# Minibinder variants against a Lactiplantibacillus bacteriocin immunity protein

The target is a bacteriocin immunity protein from Lactiplantibacillus, or possibly one domain of it.

Target sequence: MKYSRDQLMQTISSETDKVWDNGAALALISFVKEEIESTGQPLSQSQTDALAKSLTYISKANTKNSLIATFNVFTTLGIFKAN

Starting binder sequence: SSGLSIKQNLLSQISFLEALLEAGENGDESDGDDDIEISREQAIAIIRILKKALRDQLRAMRRANQ

All structures and binding outcomes here are computed predictions, not laboratory measurements.

## Leucine 20 to tyrosine, isoleucine 38 to valine

Is predicted binding enhanced by mutating the binder's leucine 20 to tyrosine and isoleucine 38 to valine?

No, it is diminished, and the starting design remains the incumbent, the best so far. Leu20, in the binder's first helix, nestles against target Tyr3, Leu8 and Thr11. Ile38, in its strand, pairs backbones with target Met1 and touches Tyr3 and Phe80. The variant cannot be placed reliably on the target. Tyrosine may crowd its site, or valine may leave a gap.

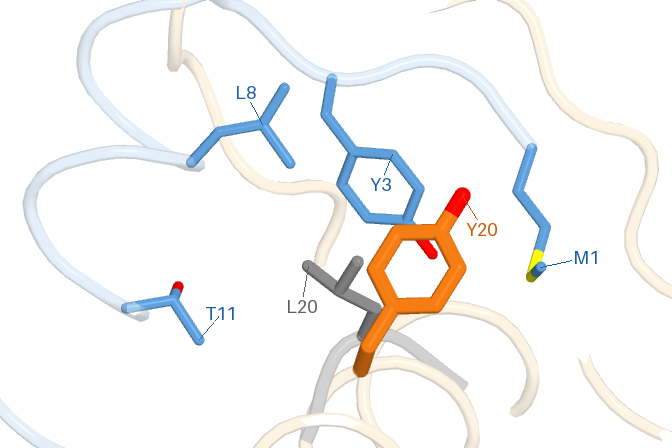
Leucine 20 to tyrosine, overlaid on the incumbent's pose, with the old side chain gray, the new one orange, and target Met1, Tyr3, Leu8 and Thr11 blue. Throughout, dashed lines are the polar contacts of just the one model drawn; the text follows the consensus of the predictions, so the two can differ.

## Aspartate 28 to leucine, arginine 40 to proline

Should I expect aspartate 28 to leucine with arginine 40 to proline to leave binding intact, or change it?

Expect a change for the worse. The binder's loop residue Asp28 only grazes target Gln7, while Arg40, in the second helix, rests on target Met1. No dependable binding arrangement emerges for the variant. Proline might disturb the backbone, but the two effects cannot be separated.

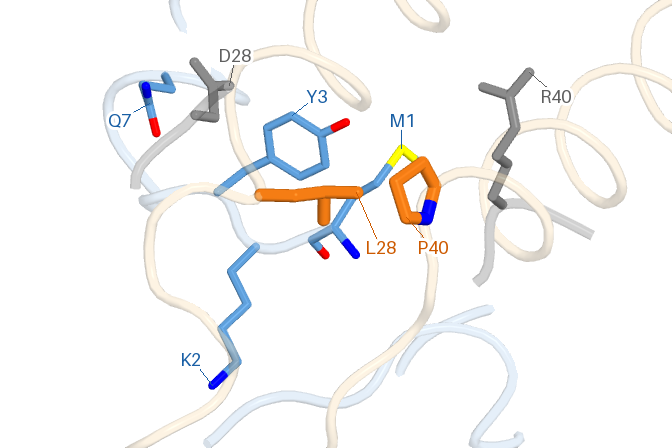
Aspartate 28 to leucine and arginine 40 to proline, overlaid on the incumbent's pose beside target Met1, Lys2, Tyr3 and Gln7.

## Arginine 40 to alanine

Is the arginine 40 to alanine variant expected to keep, gain or lose binding?

It is expected to lose binding, and its position on the target becomes uncertain. Alanine suits helices, so the likelier cause is removal of the long side chain lying against target Met1, a loss the proline variant shares.

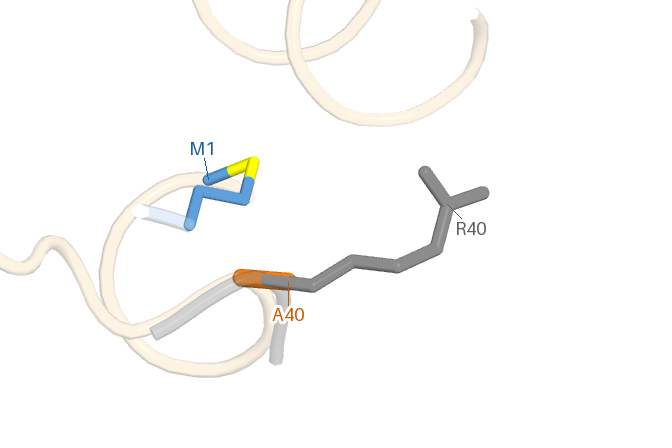
Arginine 40 to alanine, beside target Met1.

## Serine 1 to asparagine

How does serine 1 to asparagine affect affinity?

It has no discernible effect on predicted affinity. Either small polar residue at the binder's tip leans on target Phe31, and the incumbent keeps serine.

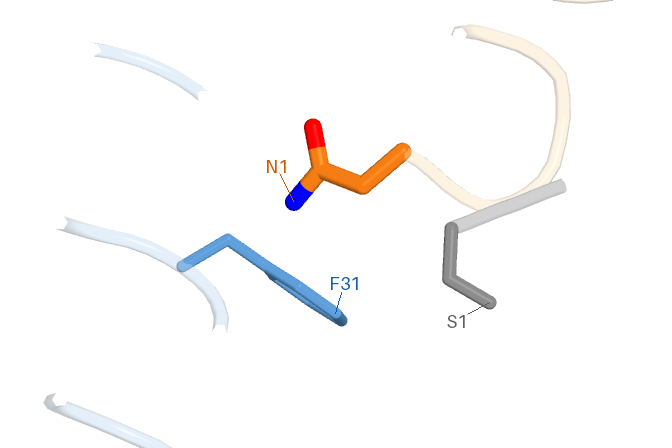
Serine 1 to asparagine, beside target Phe31.

## Isoleucine 46 to tyrosine

Is isoleucine 46 to tyrosine an improvement over the incumbent?

No, it is predicted to be on par. Both side chains reach from the binder's second helix to target Phe74, so an aromatic ring seems tolerated without adding anything.

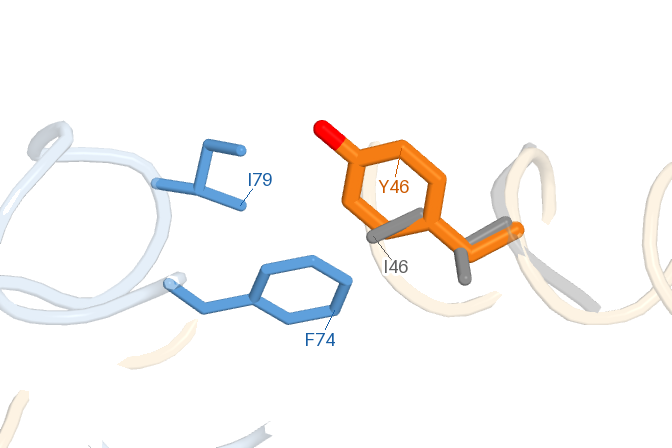
Isoleucine 46 to tyrosine, near target Phe74 and Ile79.

## Glutamine 8 to tyrosine, glutamine 13 to arginine

Is binding enhanced by glutamine 8 to tyrosine with glutamine 13 to arginine?

No, modelled binding is essentially unaltered. In the first helix, Tyr8 gives up a hydrogen bond to the backbone of target Val19, keeps Trp20 and reaches Ala24. Binder Arg13 stays against target Leu67 and adds hydrogen bonds to Ser66 and Thr70. Gains and losses may cancel, and neither mutation is kept.

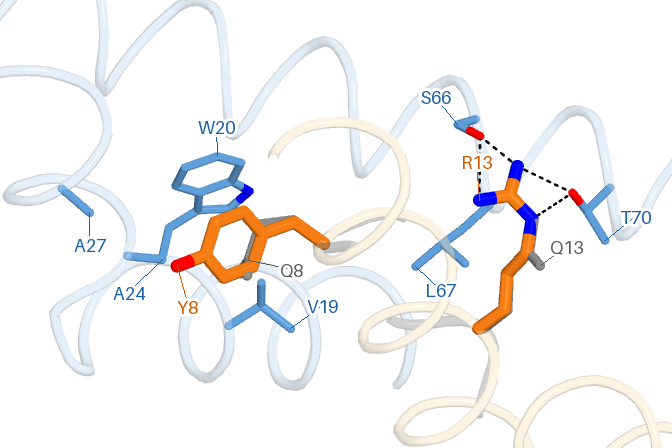
Glutamine 8 to tyrosine and glutamine 13 to arginine, with target Val19, Trp20, Ala24, Ser66, Leu67 and Thr70.

## Leucine 20 to glutamine, glutamate 37 to aspartate

Should leucine 20 to glutamine with glutamate 37 to aspartate leave binding intact, or change it?

The prediction is a change for the worse, with no trustworthy placement of the binder. Glutamine brings a polar amide to where leucine meets target Tyr3 and Leu8, plausibly a poor match. Binder Glu37 pairs backbones with target Lys81, and aspartate is generally less comfortable in strands, so either mutation could be responsible.

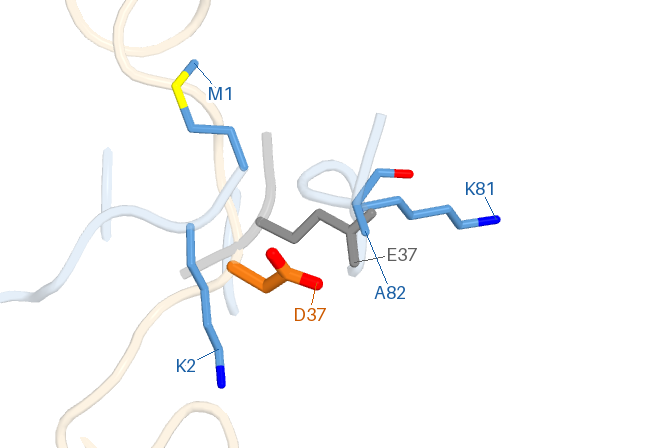
Glutamate 37 to aspartate, near target Met1, Lys2, Lys81 and Ala82.

## Glutamine 13 to leucine

Is the glutamine 13 to leucine variant likely to keep, gain or lose binding?

It is predicted to keep it. Leucine retains the contact with target Leu67 and extends to Thr70, but the extra nonpolar contact brings no evident benefit. The incumbent stands.

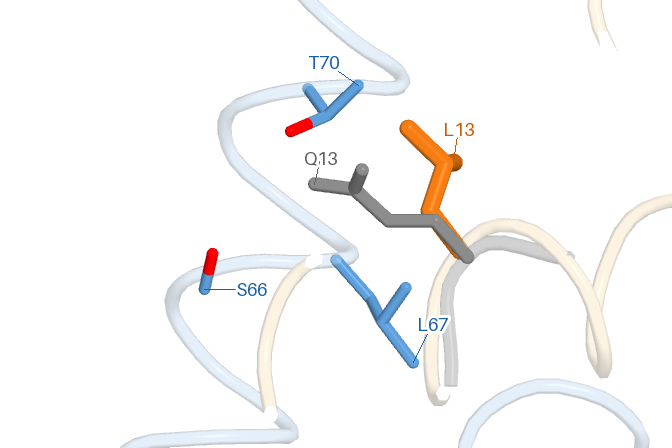
Glutamine 13 to leucine, facing target Ser66, Leu67 and Thr70.

## Leucine 17 to tyrosine

What does leucine 17 to tyrosine do to affinity?

Predicted affinity increases, and this variant becomes the incumbent. From the first helix, leucine scarcely reaches target Phe80, whereas tyrosine settles against it, probably because the longer aromatic side chain spans the gap. Nearby, binder Asn9 gains a hydrogen bond to target Ser66 and binder Gln13 meets target Thr70, while binder Leu20 leaves target Thr11.

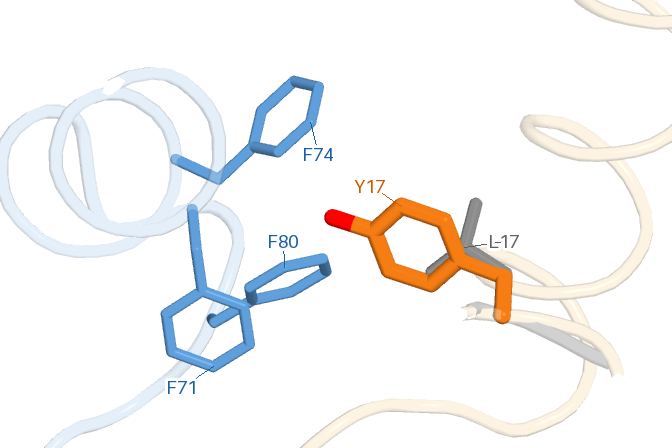
Leucine 17 to tyrosine, with target Phe71, Phe74 and Phe80.

## Glutamine 42 to threonine

Does glutamine 42 to threonine improve on the incumbent?

Yes, it is a predicted improvement and is carried forward. In the second helix, Gln42 touches target Ile79 and hydrogen-bonds to its backbone. Threonine sits against target Phe80 instead. Compact packing on that ring may be worth more than a hydrogen bond from a flexible side chain.

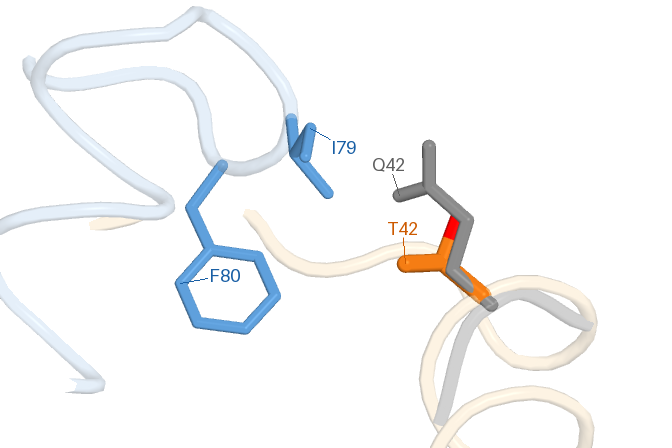
Glutamine 42 to threonine, beside target Ile79 and Phe80.

## Serine 12 to alanine

Is binding enhanced by serine 12 to alanine?

Yes, computed binding is enhanced, and alanine joins the incumbent. Both residues touch target Val19, but alanine favors the helix and spares that nonpolar neighbor a hydroxyl, which may explain the gain. Binder Asn9 also shifts its hydrogen bonding from target Ser66 to Asn62 and Thr63.

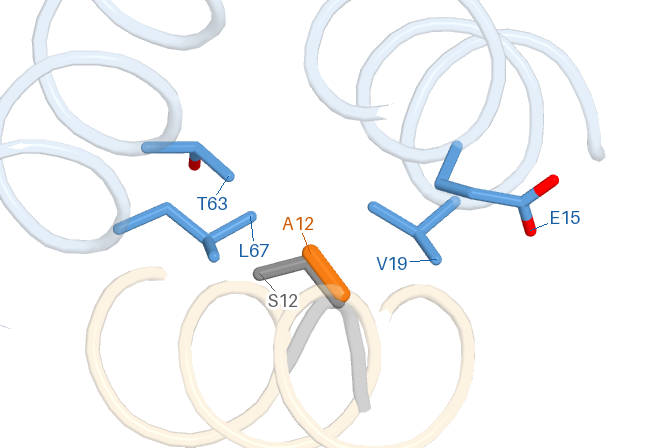
Serine 12 to alanine, with target Glu15, Val19, Thr63 and Leu67.

## Alanine 23 to tyrosine, isoleucine 36 to serine

Should I expect alanine 23 to tyrosine with isoleucine 36 to serine to leave binding intact, or change it?

Expect it to worsen. Tyr23, in the first helix, gains contact with target Thr11. In the strand, Ser36 still pairs backbones with target Tyr3 and touches Phe71, but loses isoleucine's hold on Leu8 and Ala82. Binder Asp35 also lets go of target Lys2 and Asn83. Lost hydrophobic packing is a plausible cause, though neither mutation is tested alone.

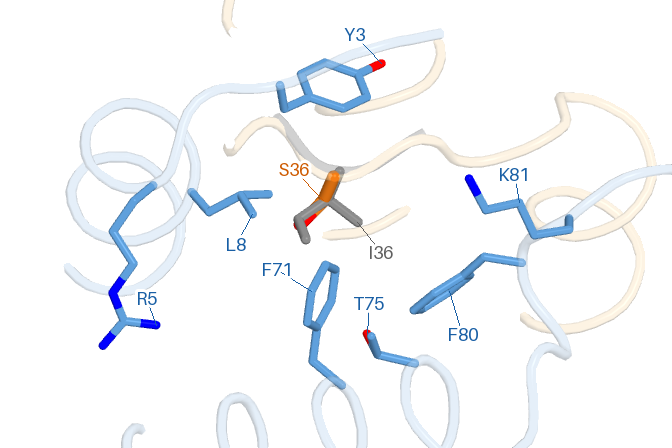
Isoleucine 36 to serine, among target residues including Tyr3, Leu8, Phe71 and Phe80.

## Aspartate 35 to glycine

Would the aspartate 35 to glycine variant keep, gain or lose binding?

It is expected to keep it, and the incumbent stays. Just before the binder's strand, glycine preserves the backbone hydrogen bond with target Asn83 while shedding aspartate's other contacts with Lys2 and Asn83. The side chain appears dispensable, although new contacts elsewhere, such as binder Ile36 with target Phe80, may compensate.

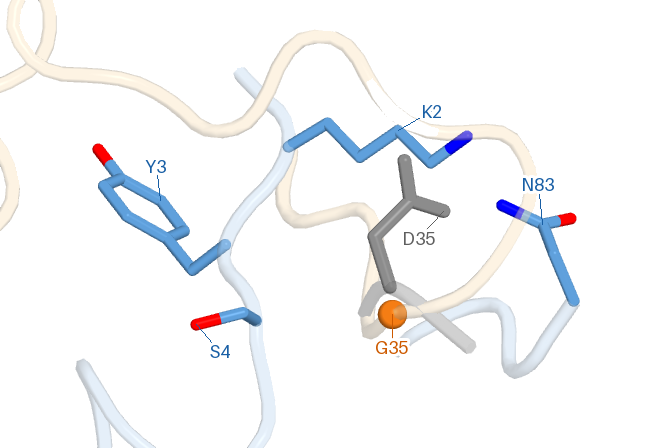
Aspartate 35 to glycine, near target Lys2, Tyr3, Ser4 and Asn83.

## Serine 5 to valine, aspartate 35 to alanine

How does affinity respond to serine 5 to valine with aspartate 35 to alanine?

Computed affinity increases, and both mutations are adopted. Ser5, in the first helix, has no lasting target contact, and valine only brushes target Trp20 and Asn62. Binder Ala35 trades aspartate's firmer contacts with target Lys2 and Asn83 for glancing ones. The contacts do not explain this gain.

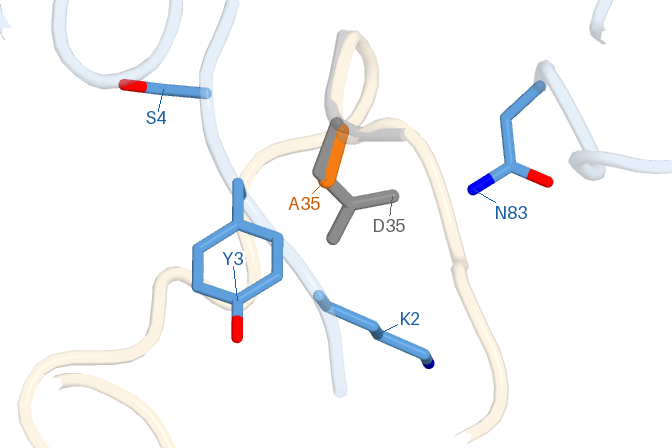
Aspartate 35 to alanine, near target Lys2, Tyr3, Ser4 and Asn83.

## Leucine 21 to isoleucine

Is leucine 21 to isoleucine an improvement over the incumbent?

No, it is modelled as on par, so leucine stays. Leu21, in the first helix, lies against target Met1, while isoleucine merely skims Met1 and Tyr3. That contact may matter little, or new contacts from the binder's loop to target Ser4 and Asn83 may offset it.

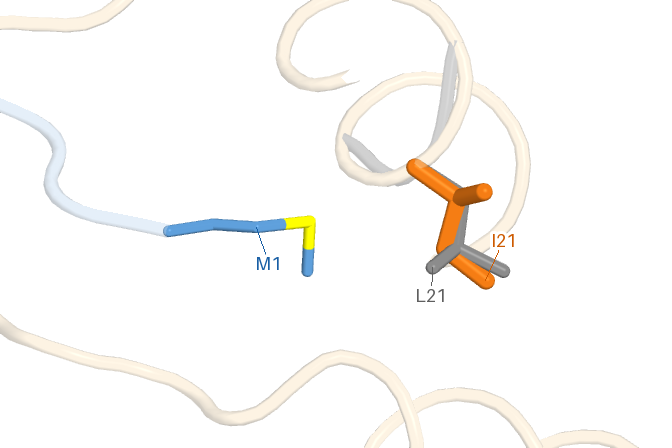
Leucine 21 to isoleucine, beside target Met1.

## Phenylalanine 16 to methionine

Does phenylalanine 16 to methionine enhance binding?

No, predicted binding is diminished. Phe16 projects from the first helix among target Leu8, Thr11, Ile12, Leu67 and Phe71. Methionine holds only Ile12 and Leu67 of these, suggesting that hydrophobicity is not enough and the pocket needs the breadth of a ring.

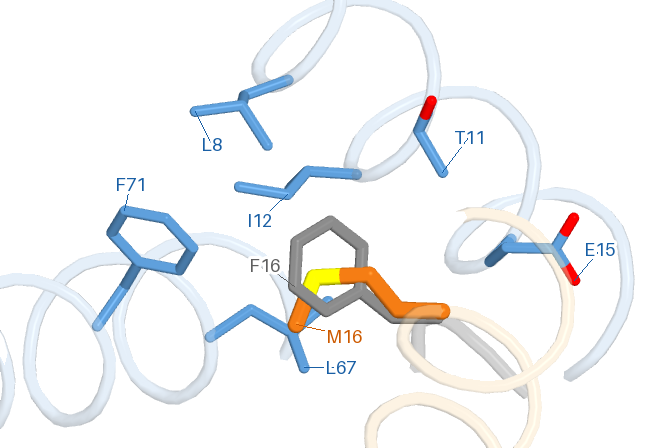
Phenylalanine 16 to methionine, among target Leu8, Thr11, Ile12, Glu15, Leu67 and Phe71.

## Leucine 11 to phenylalanine, phenylalanine 16 to asparagine

Should leucine 11 to phenylalanine with phenylalanine 16 to asparagine leave binding intact, or change it?

It is predicted to change for the worse. Binder Phe11 meets target Val19 more fully than leucine does, but Asn16 retains only target Leu67, and binder Ser15 loses its hydrogen bond to target Glu15. An underfilled pocket is the probable cause, consistent with the methionine result.

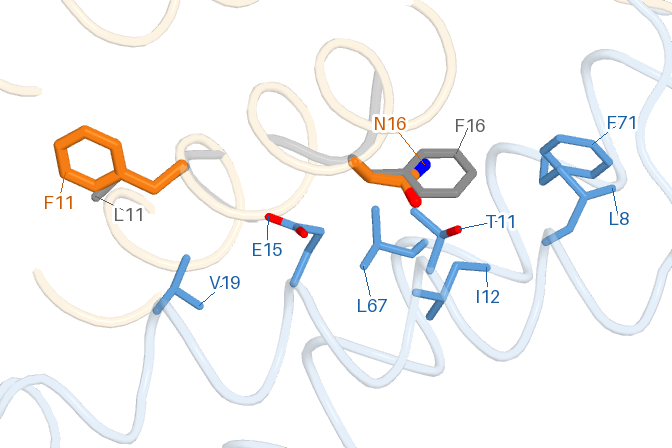
Leucine 11 to phenylalanine and phenylalanine 16 to asparagine, with target Leu8, Ile12, Glu15, Val19, Leu67 and Phe71.

## Glutamate 37 to arginine

Is the glutamate 37 to arginine variant expected to keep, gain or lose binding?

It is expected to keep it, leaving the incumbent in place. Both residues touch target Lys2 and pair backbones with Lys81. Arginine puts a positive charge near that of Lys2 without evident cost, so this strand position seems to work mainly through its backbone.

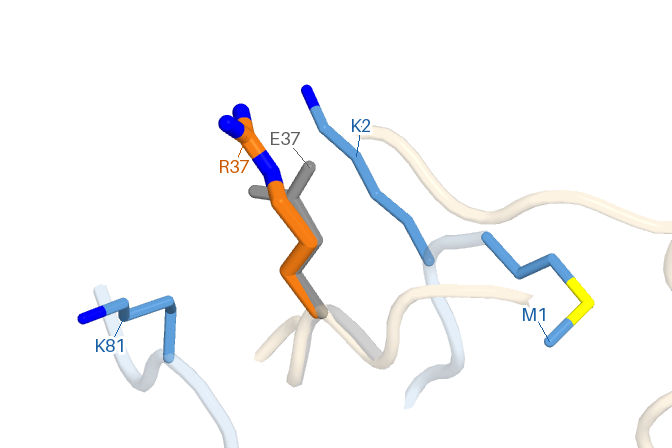
Glutamate 37 to arginine, near target Met1, Lys2 and Lys81.

## Glutamine 13 to histidine, glycine 32 to alanine

What is the effect on affinity of glutamine 13 to histidine with glycine 32 to alanine?

Predicted affinity increases, and both mutations are kept. Binder Gln13 touches target Leu67 and hydrogen-bonds to Thr70. Histidine's polar ring lies across Ser66, Leu67 and Thr70 and hydrogen-bonds to Ser66. Binder Gly32 makes no steady contact, and alanine only grazes target Ser4 but may stiffen the loop. Binder Gly24 and Asp34 also gain contacts with target Tyr3 and Arg5, respectively. Either mutation, or both, could supply the benefit.

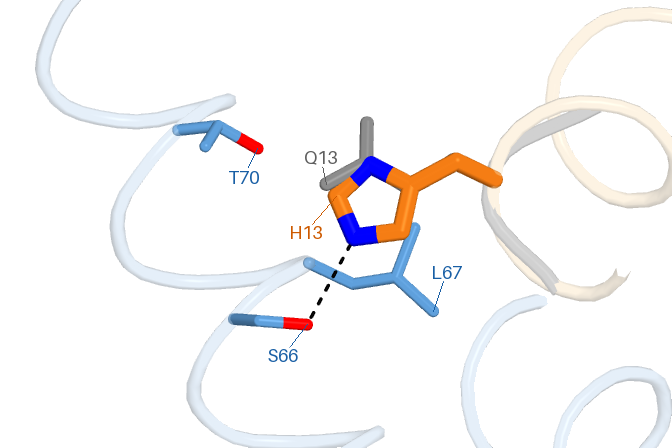
Glutamine 13 to histidine, facing target Ser66, Leu67 and Thr70.

## Which design ranks highest?

The last incumbent does, with far better predicted binding than the start. It combines serine 5 to valine, serine 12 to alanine, glutamine 13 to histidine, leucine 17 to tyrosine, glycine 32 to alanine, aspartate 35 to alanine and glutamine 42 to threonine, and its interface is modelled with confidence.

Final binder sequence: SSGLVIKQNLLAHISFYEALLEAGENGDESDADDAIEISRETAIAIIRILKKALRDQLRAMRRANQ

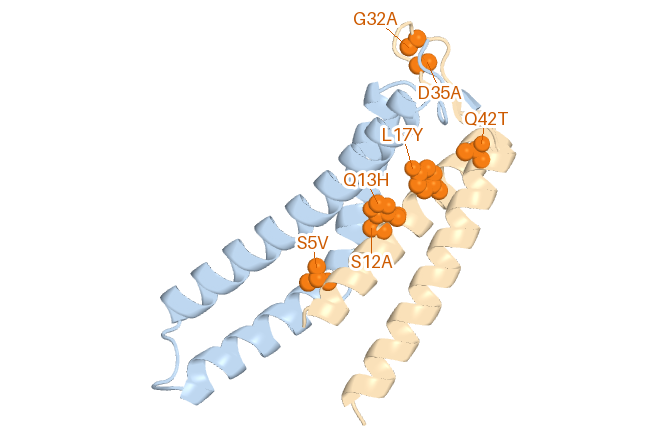
The whole final complex, with the target pale blue, the binder pale orange and the side chains that differ from the start as orange spheres.

## What does this target want from a binder?

The predictions favor a first helix with aromatic anchors: Phe16 in the pocket formed by target Leu8, Thr11, Ile12, Leu67 and Phe71, and Tyr17 against target Phe80. They prefer a small nonpolar Ala12 beside target Val19. Binder position 13 accepts varied side chains, with histidine favored in combination with Ala32. Val5 and Ala35 are likewise favored as a pair.

Binder residues 36 to 38 form a strand that pairs backbones with target Tyr3, Lys81 and Met1, with hydrophobic isoleucines at 36 and 38 and either charge tolerated at 37. In the second helix, the predictions favor a long Arg40 against target Met1 and a compact Thr42 against target Phe80, while isoleucine or tyrosine at 46 can cover target Phe74.

They argue against replacing the binder's Phe16 with a slimmer or polar residue and against shortening Arg40. With less certainty, because those mutations come in pairs, they also disfavor shrinking Ile36 or Ile38 and exchanging Leu20 for a bulkier or more polar side chain.